A minibinder for a peroxiredoxin from Oceanicaulis

The target is a peroxiredoxin family protein from Oceanicaulis.

Target sequence: MLRTFFLILAVFSLAPHGASAHAQGALETAAEAASRFGPDVGRIAPALSVTDADGAPRTLESLMGEEGVVIYFNRSLDWCPICLRQTLELEPHTDAFADAGWPVVVLTYDTADTLGQVAERRGLSMTLLADPDSLSIDAFGVRDPIYSDPDHLAYGVPYPITFVIDREGVVVAKFWHEAGLGDQRGYATRITAEDVLTAVQSR

Starting binder sequence: NEEEEEFKKNLAFLKKEFEKDKELMTPEEVEEVEKEIKKLENGNYKNEFTDLQELYMLMKKYLDKTLDELEEKQ

A model of the two together, with the target as the first chain:
């Protein structure tokens, strides 16, 4: 028993002397990290400053169905394959979301032109929102701090998170995958479209 | 484990996308992408997210090159 714990401790010895901001972030719980990303349930959502893929400005109100809207914040549909997979898996459910009164939209930091090309190539019918200056990402407080270098490709991306926002602009649900924050694998796992759909259908 | 299953799912997605785009690549480009896929299938990766993204960006580079050339010649 004690020798088994030594092997576990030996695995932990990889971190302490290389511990910088990353190791400190790795000790942060998933719940603590998630509470920093965007408005809490019960709060009024910030205004959007985005366009759709045609370059037309869109407001939160303009995106709503009878009950509200579901907004997926994702990194990029251009260079993030996991974001693209999630969005493609979401597409077959778009009618069910709309029929429930909760149309679904996807927001990334990509340009409108990039999103338009992706939608055409992949047959995406949902509204895609372009935030190339990260203005709405920052207003929601969902910018991923791991990418702090302005020259990095991912500078300005959100942490992948989904908000359910009612017609009064109130955040009524918030979905993110907490496993592995501070672990390189954690952000690769995404909440299923079926789970989000079930949640909004039960409201 | 759950993380390993999710990596396999994401790699399977990229392999599917590669098969769609393969005809738009040269034989040399296809061989390079196939080599990188094989490394990931054999567990030869340093960081699952970075290595999946690097594979995707390699595929995208070759696809975009061909599509840009086709648009210019049309």
């Amino acid at each position: 028993m004690l020798r088994t714990f030594f092997l576990i401790l030996a695995v932990f010895s990889l971190a302490p002397h290389g511990a910088s901001a990353h190791a400190q972030g790795a000790l942060e719980t998933a719940a603590e990290a998630a509470s920093r990303f965007g408005p809490d349930v019960g709060r009024i959502a910030p205004a959007l400053s985005v366009t759709d893929a045609d370059g037309a400005p869109r407001t939160l109100e303009s995106l709503m169905g009878e009950e509200g809207v579901v907004i997926y914040f994702n990194r990029s549909l251009d260079w993030c394959p996991i974001c693209l997979r999630q969005t493609l898996e979401l597409e077959p459910h778009t009618d069910a979301f709309a029929d429930a009164g909760w149309p679904v939209v996807v927001l990334t930091y990509d340009t409108a032109d990039t999103l338009g090309q992706v939608a055409e190539r992949r047959g995406l019918s949902m509204t895609l929102l372009a935030d190339p200056d990260s203005l709405s990402i920052d207003a929601f407080g969902v910018r991923d701090p791991i990418y702090s270098d302005p020259d990095h490709l991912a500078y300005g991306v959100p942490y992948p998170i989904t908000f359910v926002i009612d017609r009064e602009g109130v955040v009524v649900a918030k979905f993110w995958h907490e496993a592995g924050l501070g672990d390189q694998r954690g952000y690769a796992t995404r909440i299923t479209a079926e789970d989000v759909l079930t949640a909004v259908q039960s409201r | 484990n759950e993380e390993e299953e999710e990596f396999k799912k994401n790699l399977a997605f990229l392999k599917k996308e590669f098969e769609k785009d393969k005809e738009l690549m040269t034989p040399e480009e296809v061989e390079e992408v196939e080599k990188e896929i094989k490394k990931l299938e054999n567990g030869n990766y340093k960081n699952e997210f970075t290595d999946l993204q690097e594979l995707y960006m390699l595929m995208k580079k070759y696809l975009d090159k061909t599509l840009d050339e086709l648009e210019e010649k049309q």

However plausible they seem, the structures and binding effects described here are all computed predictions, not measurements.

The first mutant carries L63I, in helix 3 of the binder, where the leucine makes no lasting contact with the target. It comes out far ahead of the starting design in the prediction. The isoleucine makes no lasting contact either, while binder Q53 stops packing against target W79 and binder D64 loses its salt bridge to target R121. The contacts do not explain the gain, though a branch nearer the backbone may alter how the helix sits within the binder. This mutant becomes the working design.

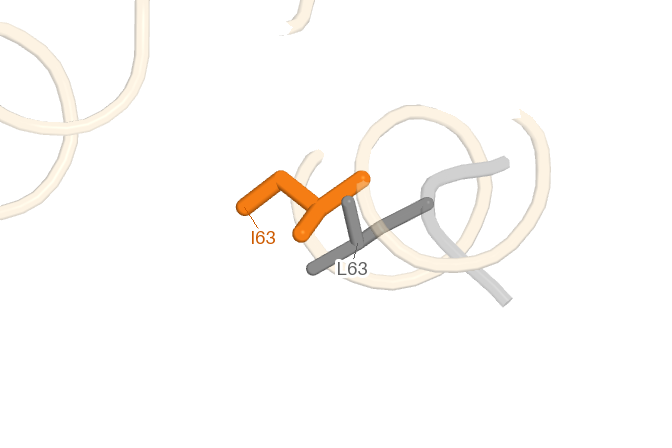
L63I, with the old side chain in gray and the new one in orange; target residues, blue in close-ups, are too distant to appear here. Here and below, any dashes link polar atoms that lie close in one sampled model; the description keeps to bonds found in a majority of the models.

N47D changes a binder loop residue that only grazes target R185. By the score, the mutant is inferior to the working design, and N47 stays. The aspartate still only grazes the arginine, so the added charge earns no salt bridge. Binder L14 and Q53 gain packing against target P81 and W79, but binder Q53 and Y56 lose hydrogen bonds to the target backbone at W79 and D78, which may be the greater cost.

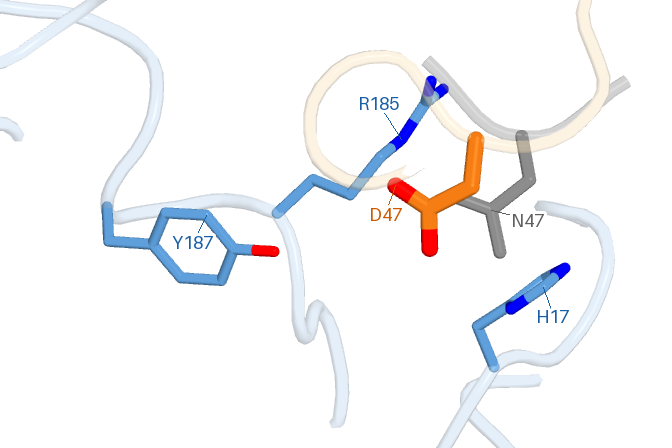
N47D, shown with target H17, R185 and Y187.

In helix 3, F49L replaces an aromatic ring that lies against target R75 and Y187. The prediction puts the mutant about level with the working design, which keeps F49. Leucine holds on to target Y187 and exchanges R75 for A188, suggesting that a smaller hydrophobic side chain can serve this patch about as well as a ring.

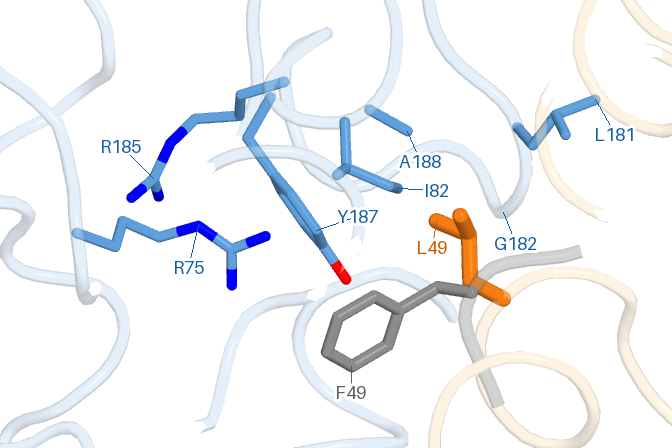
F49L among target residues including R75, I82, Y187 and A188.

E6L removes a helix 1 glutamate that forms a salt bridge with target R85 and rests against target T189. This mutant comes out far behind in the prediction and is set aside. The leucine packs against target A188 and T189 but cannot pair with the arginine. Elsewhere, binder D21 gains a salt bridge to target R122, and binder F49 leaves target R75. The lost charge pair with R85 is the likeliest cause of the decline.

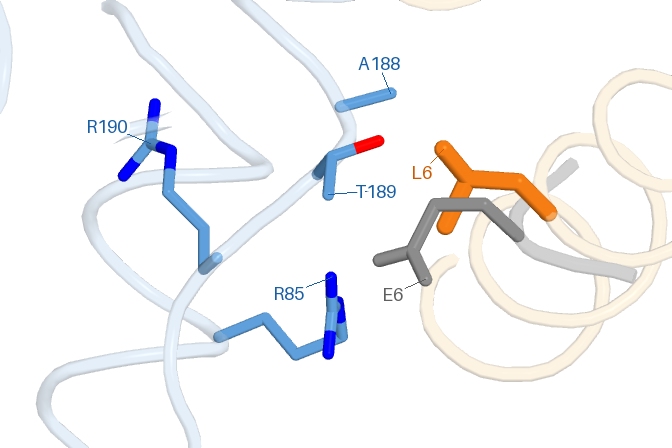
E6L beside target R85, A188, T189 and R190.

E2Y/F13Y places two tyrosines in helix 1. Binder E2 only brushes target H177 and T189, whereas binder F13 lies across L84, R85 and L88 of a target helix. The double mutant is far inferior by the score, and neither change is kept. It cannot be placed reliably on the target, so there are no new contacts to interpret. A hydroxyl pressed against the two target leucines could be costly, but the effects of the two changes cannot be separated.

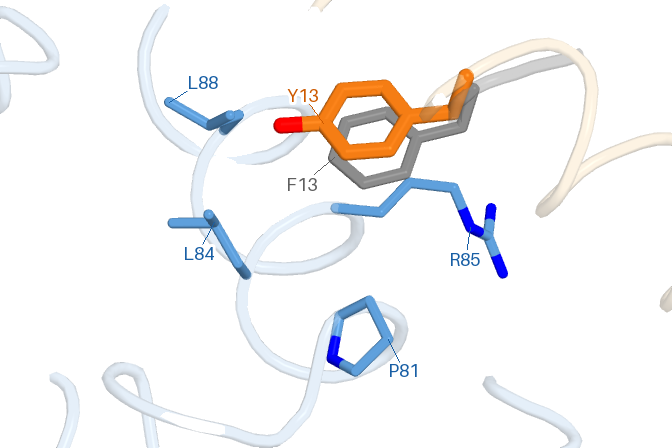
F13Y with target P81, L84, R85 and L88.

E2F alters only the glutamate that brushes target H177 and T189. In the prediction it falls behind the working design, so E2 remains. The phenylalanine makes just glancing contact with target T189 and R190, the binder shifts on the target, and binder F49 loses its packing against target Y187. The ring seems to find little surface to cover at this edge while disturbing a contact elsewhere.

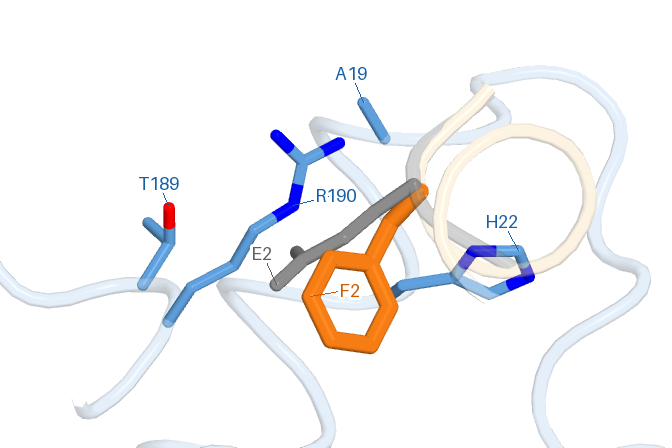
E2F, with the old binder laid onto the new pose, near target A19, H22, T189 and R190.

K60H replaces a helix 3 lysine that both packs against target D78 and forms a salt bridge with it. The score marks this mutant as far inferior, and the lysine is retained. No dependable bound arrangement emerges. Histidine is shorter than lysine and mostly uncharged at neutral pH, so it probably supplies neither the reach nor the charge that suits the target aspartate.

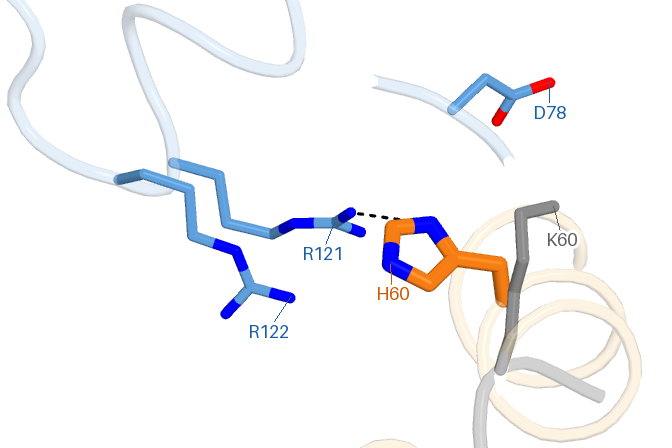
K60H with target D78, R121 and R122.

N10T changes a helix 1 asparagine that touches target I82 and hydrogen-bonds to target R85. The mutant comes out ahead in the prediction. Threonine keeps both interactions and adds packing against target P81, plausibly because it offers a hydroxyl for the arginine and a methyl group for the nonpolar surface. Binder E2 now packs against target T189, and binder E6 gains contact with target A188 and a hydrogen bond to the backbone of R190. These gains appear to outweigh the loss of binder F49's contact with target R75 and of hydrogen bonds from binder Q53 and Y56 to the target backbone. N10T joins L63I in the working design.

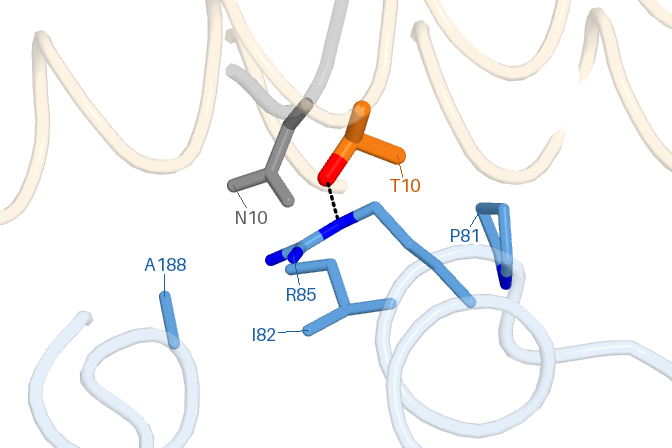
N10T beside target P81, I82, R85 and A188.

L52F enlarges a helix 3 residue that scarcely reaches target P81. The result is far inferior by the score, and L52 stays. The phenylalanine makes no better contact with the proline, while binder E2, E3 and E6 lose packing against target T189, R185 and A188, respectively. Since these losses all lie in helix 1, the larger ring may be disturbing the way the binder's helices fit together.

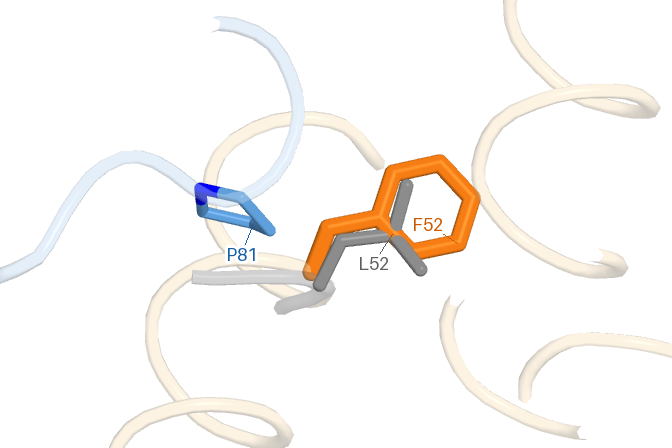
L52F next to target P81.

E3R/E17D makes two changes in helix 1. Binder E3 rests against target R185 but sits near the like charge of target D183, and binder E17 forms a salt bridge with target R122. Together the changes are superior by the score. Binder R3 now forms a salt bridge with D183 while still packing against R185, and the shorter binder D17 preserves the bridge to R122. An unfavorable approach of binder K20 to target R122 disappears, as do a hydrogen bond from binder Y56 to the backbone of target L77 and a salt bridge from binder D68 to target R121. Turning repulsion into attraction at D183 is an appealing explanation, but neither change is tested alone. Both enter the working design.

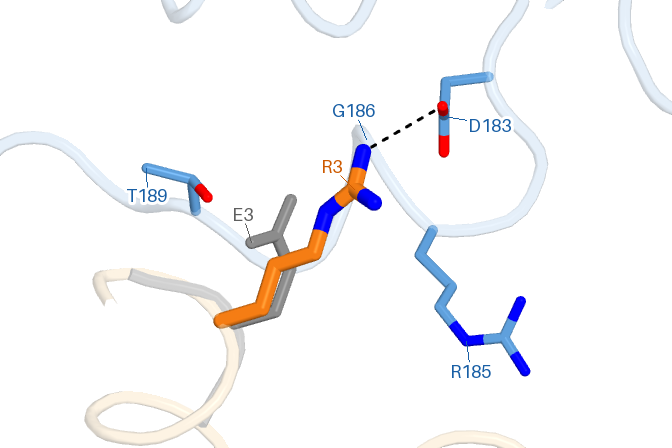
E3R with target D183, R185, G186 and T189.

E29Q removes a charge from helix 2, at a position with no persistent target contact. The mutant comes out about even in the prediction and is not adopted. Glutamine also stays clear of the target, so the charge here probably has little bearing on recognition.

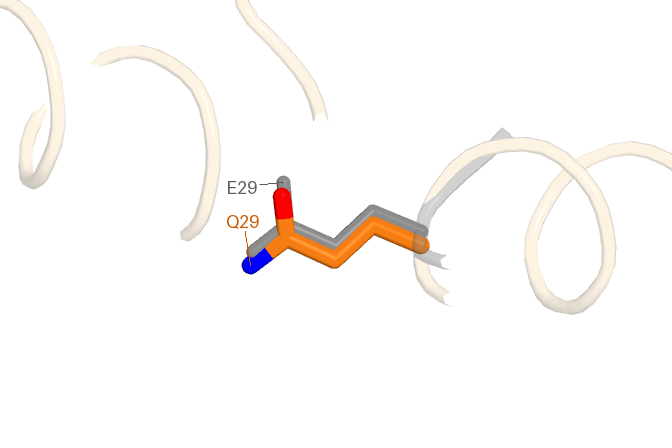
E29Q, with no target residue near enough to be drawn.

D64Y replaces a helix 3 aspartate that, in the working design, only skims target R121. The score hardly distinguishes the two designs, and D64 is kept. The tyrosine packs against R121 and binder K60 gains a hydrogen bond to the backbone of target D78, but binder K20 again approaches the like charge of target R122. These effects may offset one another, or each may simply be small.

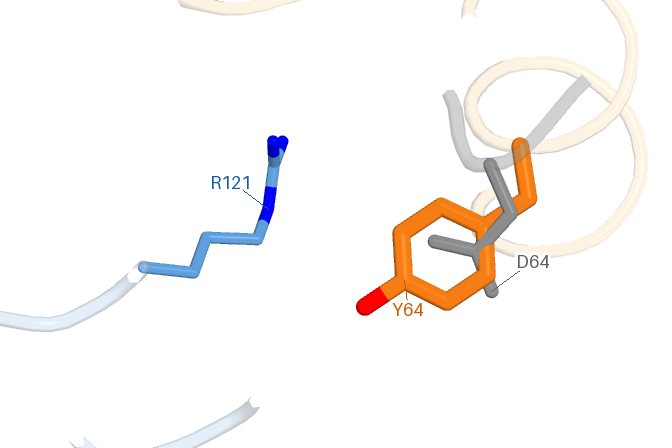
D64Y beside target R121.

Further along helix 3, D68L changes an aspartate that now has no stable contact with the target. This mutant roughly ties with the working design in the prediction and is left out. The leucine finds no steady partner either, so its hydrophobic surface presumably goes unused.

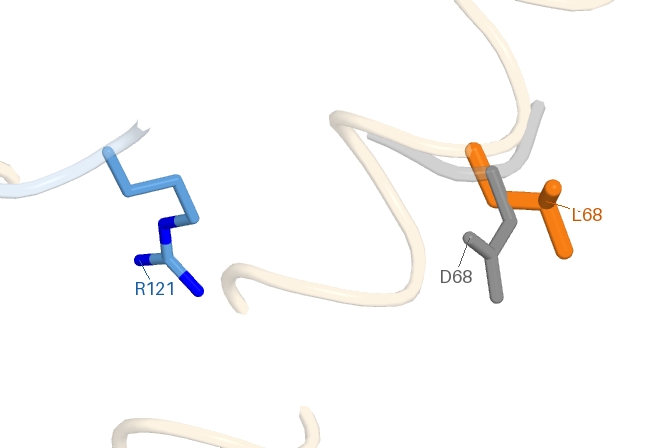
D68L, shown with target R121.

N47D/L67E puts acidic residues near two target arginines: binder N47 lightly touches R185, and binder L67 lies against R121. The pair comes out behind in the prediction, and neither change is carried forward. Both new residues form salt bridges with their arginines, and binder Q53 gains packing against target P81. However, binder R3 and K20 now sit near the like charges of target R185 and R122. Exposed salt bridges often yield little, because the charged groups must give up contact with water, and here repulsion may outweigh them. N47D was also unfavorable alone in an earlier working design, but its share in this result is uncertain.

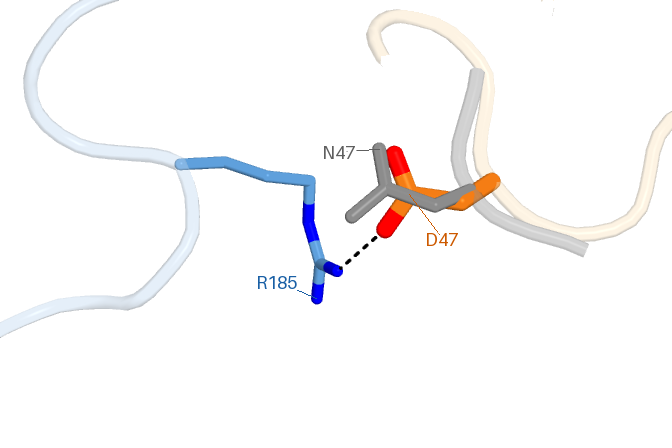
N47D next to target R185.

E6F replaces the binder glutamate that pairs with target R85, packs against A188 and T189, and hydrogen-bonds to the backbone of R190. By the score it is far inferior, and E6 stays. The ring touches all of these target residues but provides neither the salt bridge nor the hydrogen bond. Binder R3 and F49 also lose packing against target R185 and Y187, although binder Q53 gains contact with target P81 and binder K9 no longer crowds the charge of R85. With leucine and phenylalanine both faring so poorly, position 6 appears to need the polar interactions of its carboxylate.

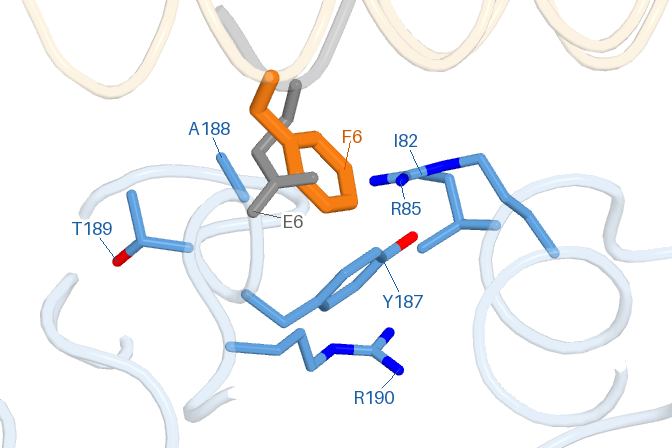
E6F among target residues including R85, A188, T189 and R190.

L67V shortens the helix 3 leucine that lies against target R121. The prediction is essentially unchanged, and the working design keeps leucine. Valine hardly reaches the arginine, which suggests that this peripheral packing contributes little.

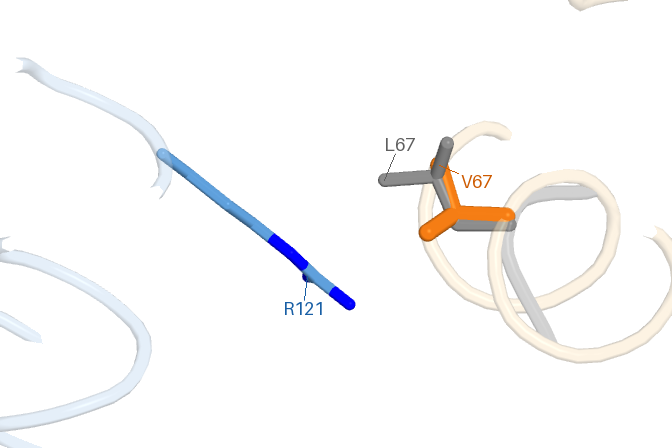
L67V beside target R121.

E2R reverses the charge of a binder residue that now packs against target T189. The mutant is on a par with the working design by the score and is not taken up. Arginine keeps that contact and adds a hydrogen bond to the backbone of target R190, while binder Q53 gains packing against target P81. This edge position seems to accept a flexible polar side chain of either charge.

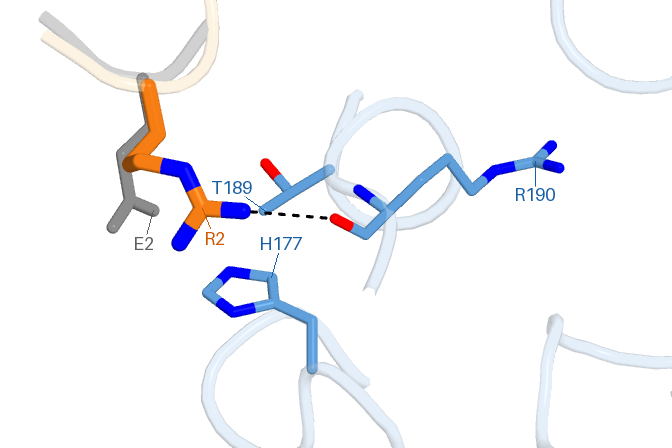
E2R with target H177, T189 and R190.

D17L replaces the helix 1 aspartate that forms a salt bridge with target R122. It comes out about level in the prediction, so D17 remains. Leucine packs against the arginine, and binder D21, one helical turn away, takes over the salt bridge. That substitute partner may explain why losing a carboxylate is tolerated here.

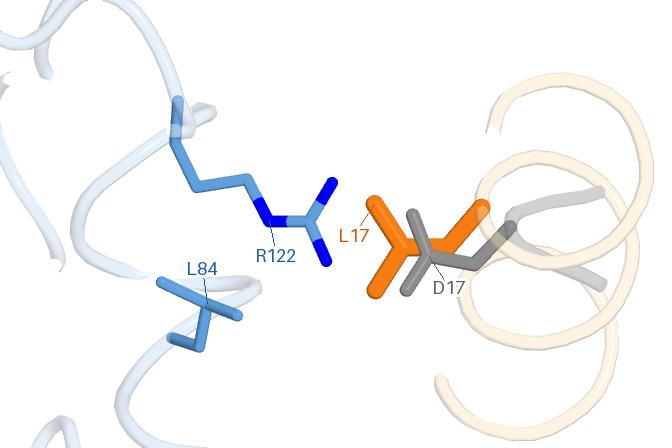
D17L with target L84 and R122.

The best design overall carries E3R/N10T/E17D/L63I. It comes out far ahead of the starting binder in the prediction, and its interface is modelled with confidence.

Final binder sequence: NEREEEFKKTLAFLKKDFEKDKELMTPEEVEEVEKEIKKLENGNYKNEFTDLQELYMLMKKYIDKTLDELEEKQ

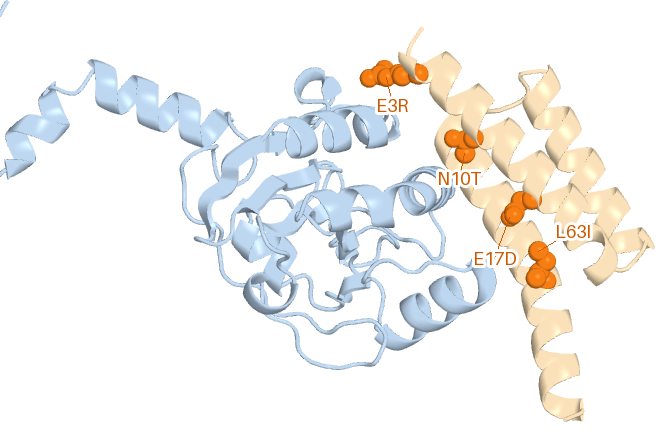
The final complex, with the target in pale blue, the binder in pale orange and the side chains changed by E3R/N10T/E17D/L63I as orange spheres.

Against this target, the predictions favor a binder whose helices 1 and 3 cover a largely nonpolar patch and match the charges around it. Binder F13, L14, Q53, Y56 and M57 cover target W79, P81, L84 and L88. Binder F49 lies against target I82, R185, Y187 and A188, and leucine served about as well there in an earlier working design. At binder position 10, threonine is preferred to asparagine, apparently because it adds packing while keeping the hydrogen bond to target R85. Away from the interface, isoleucine is strongly preferred to leucine at position 63, for reasons the contacts do not reveal.

Among the charged positions, the predictions most clearly favor glutamate at binder position 6, facing target R85, and lysine at position 60, facing target D78. Arginine at position 3, facing target D183, is favored in combination with aspartate at position 17. Binder positions 17, 29, 64, 67 and 68 tolerate the single changes tried without gaining from them. The predictions argue against hydrophobic residues at position 6, histidine at 60, phenylalanine at 2 or 52, tyrosines at 2 and 13 together, and aspartate at 47. Added packing or salt bridges at the rim do not by themselves improve predicted binding.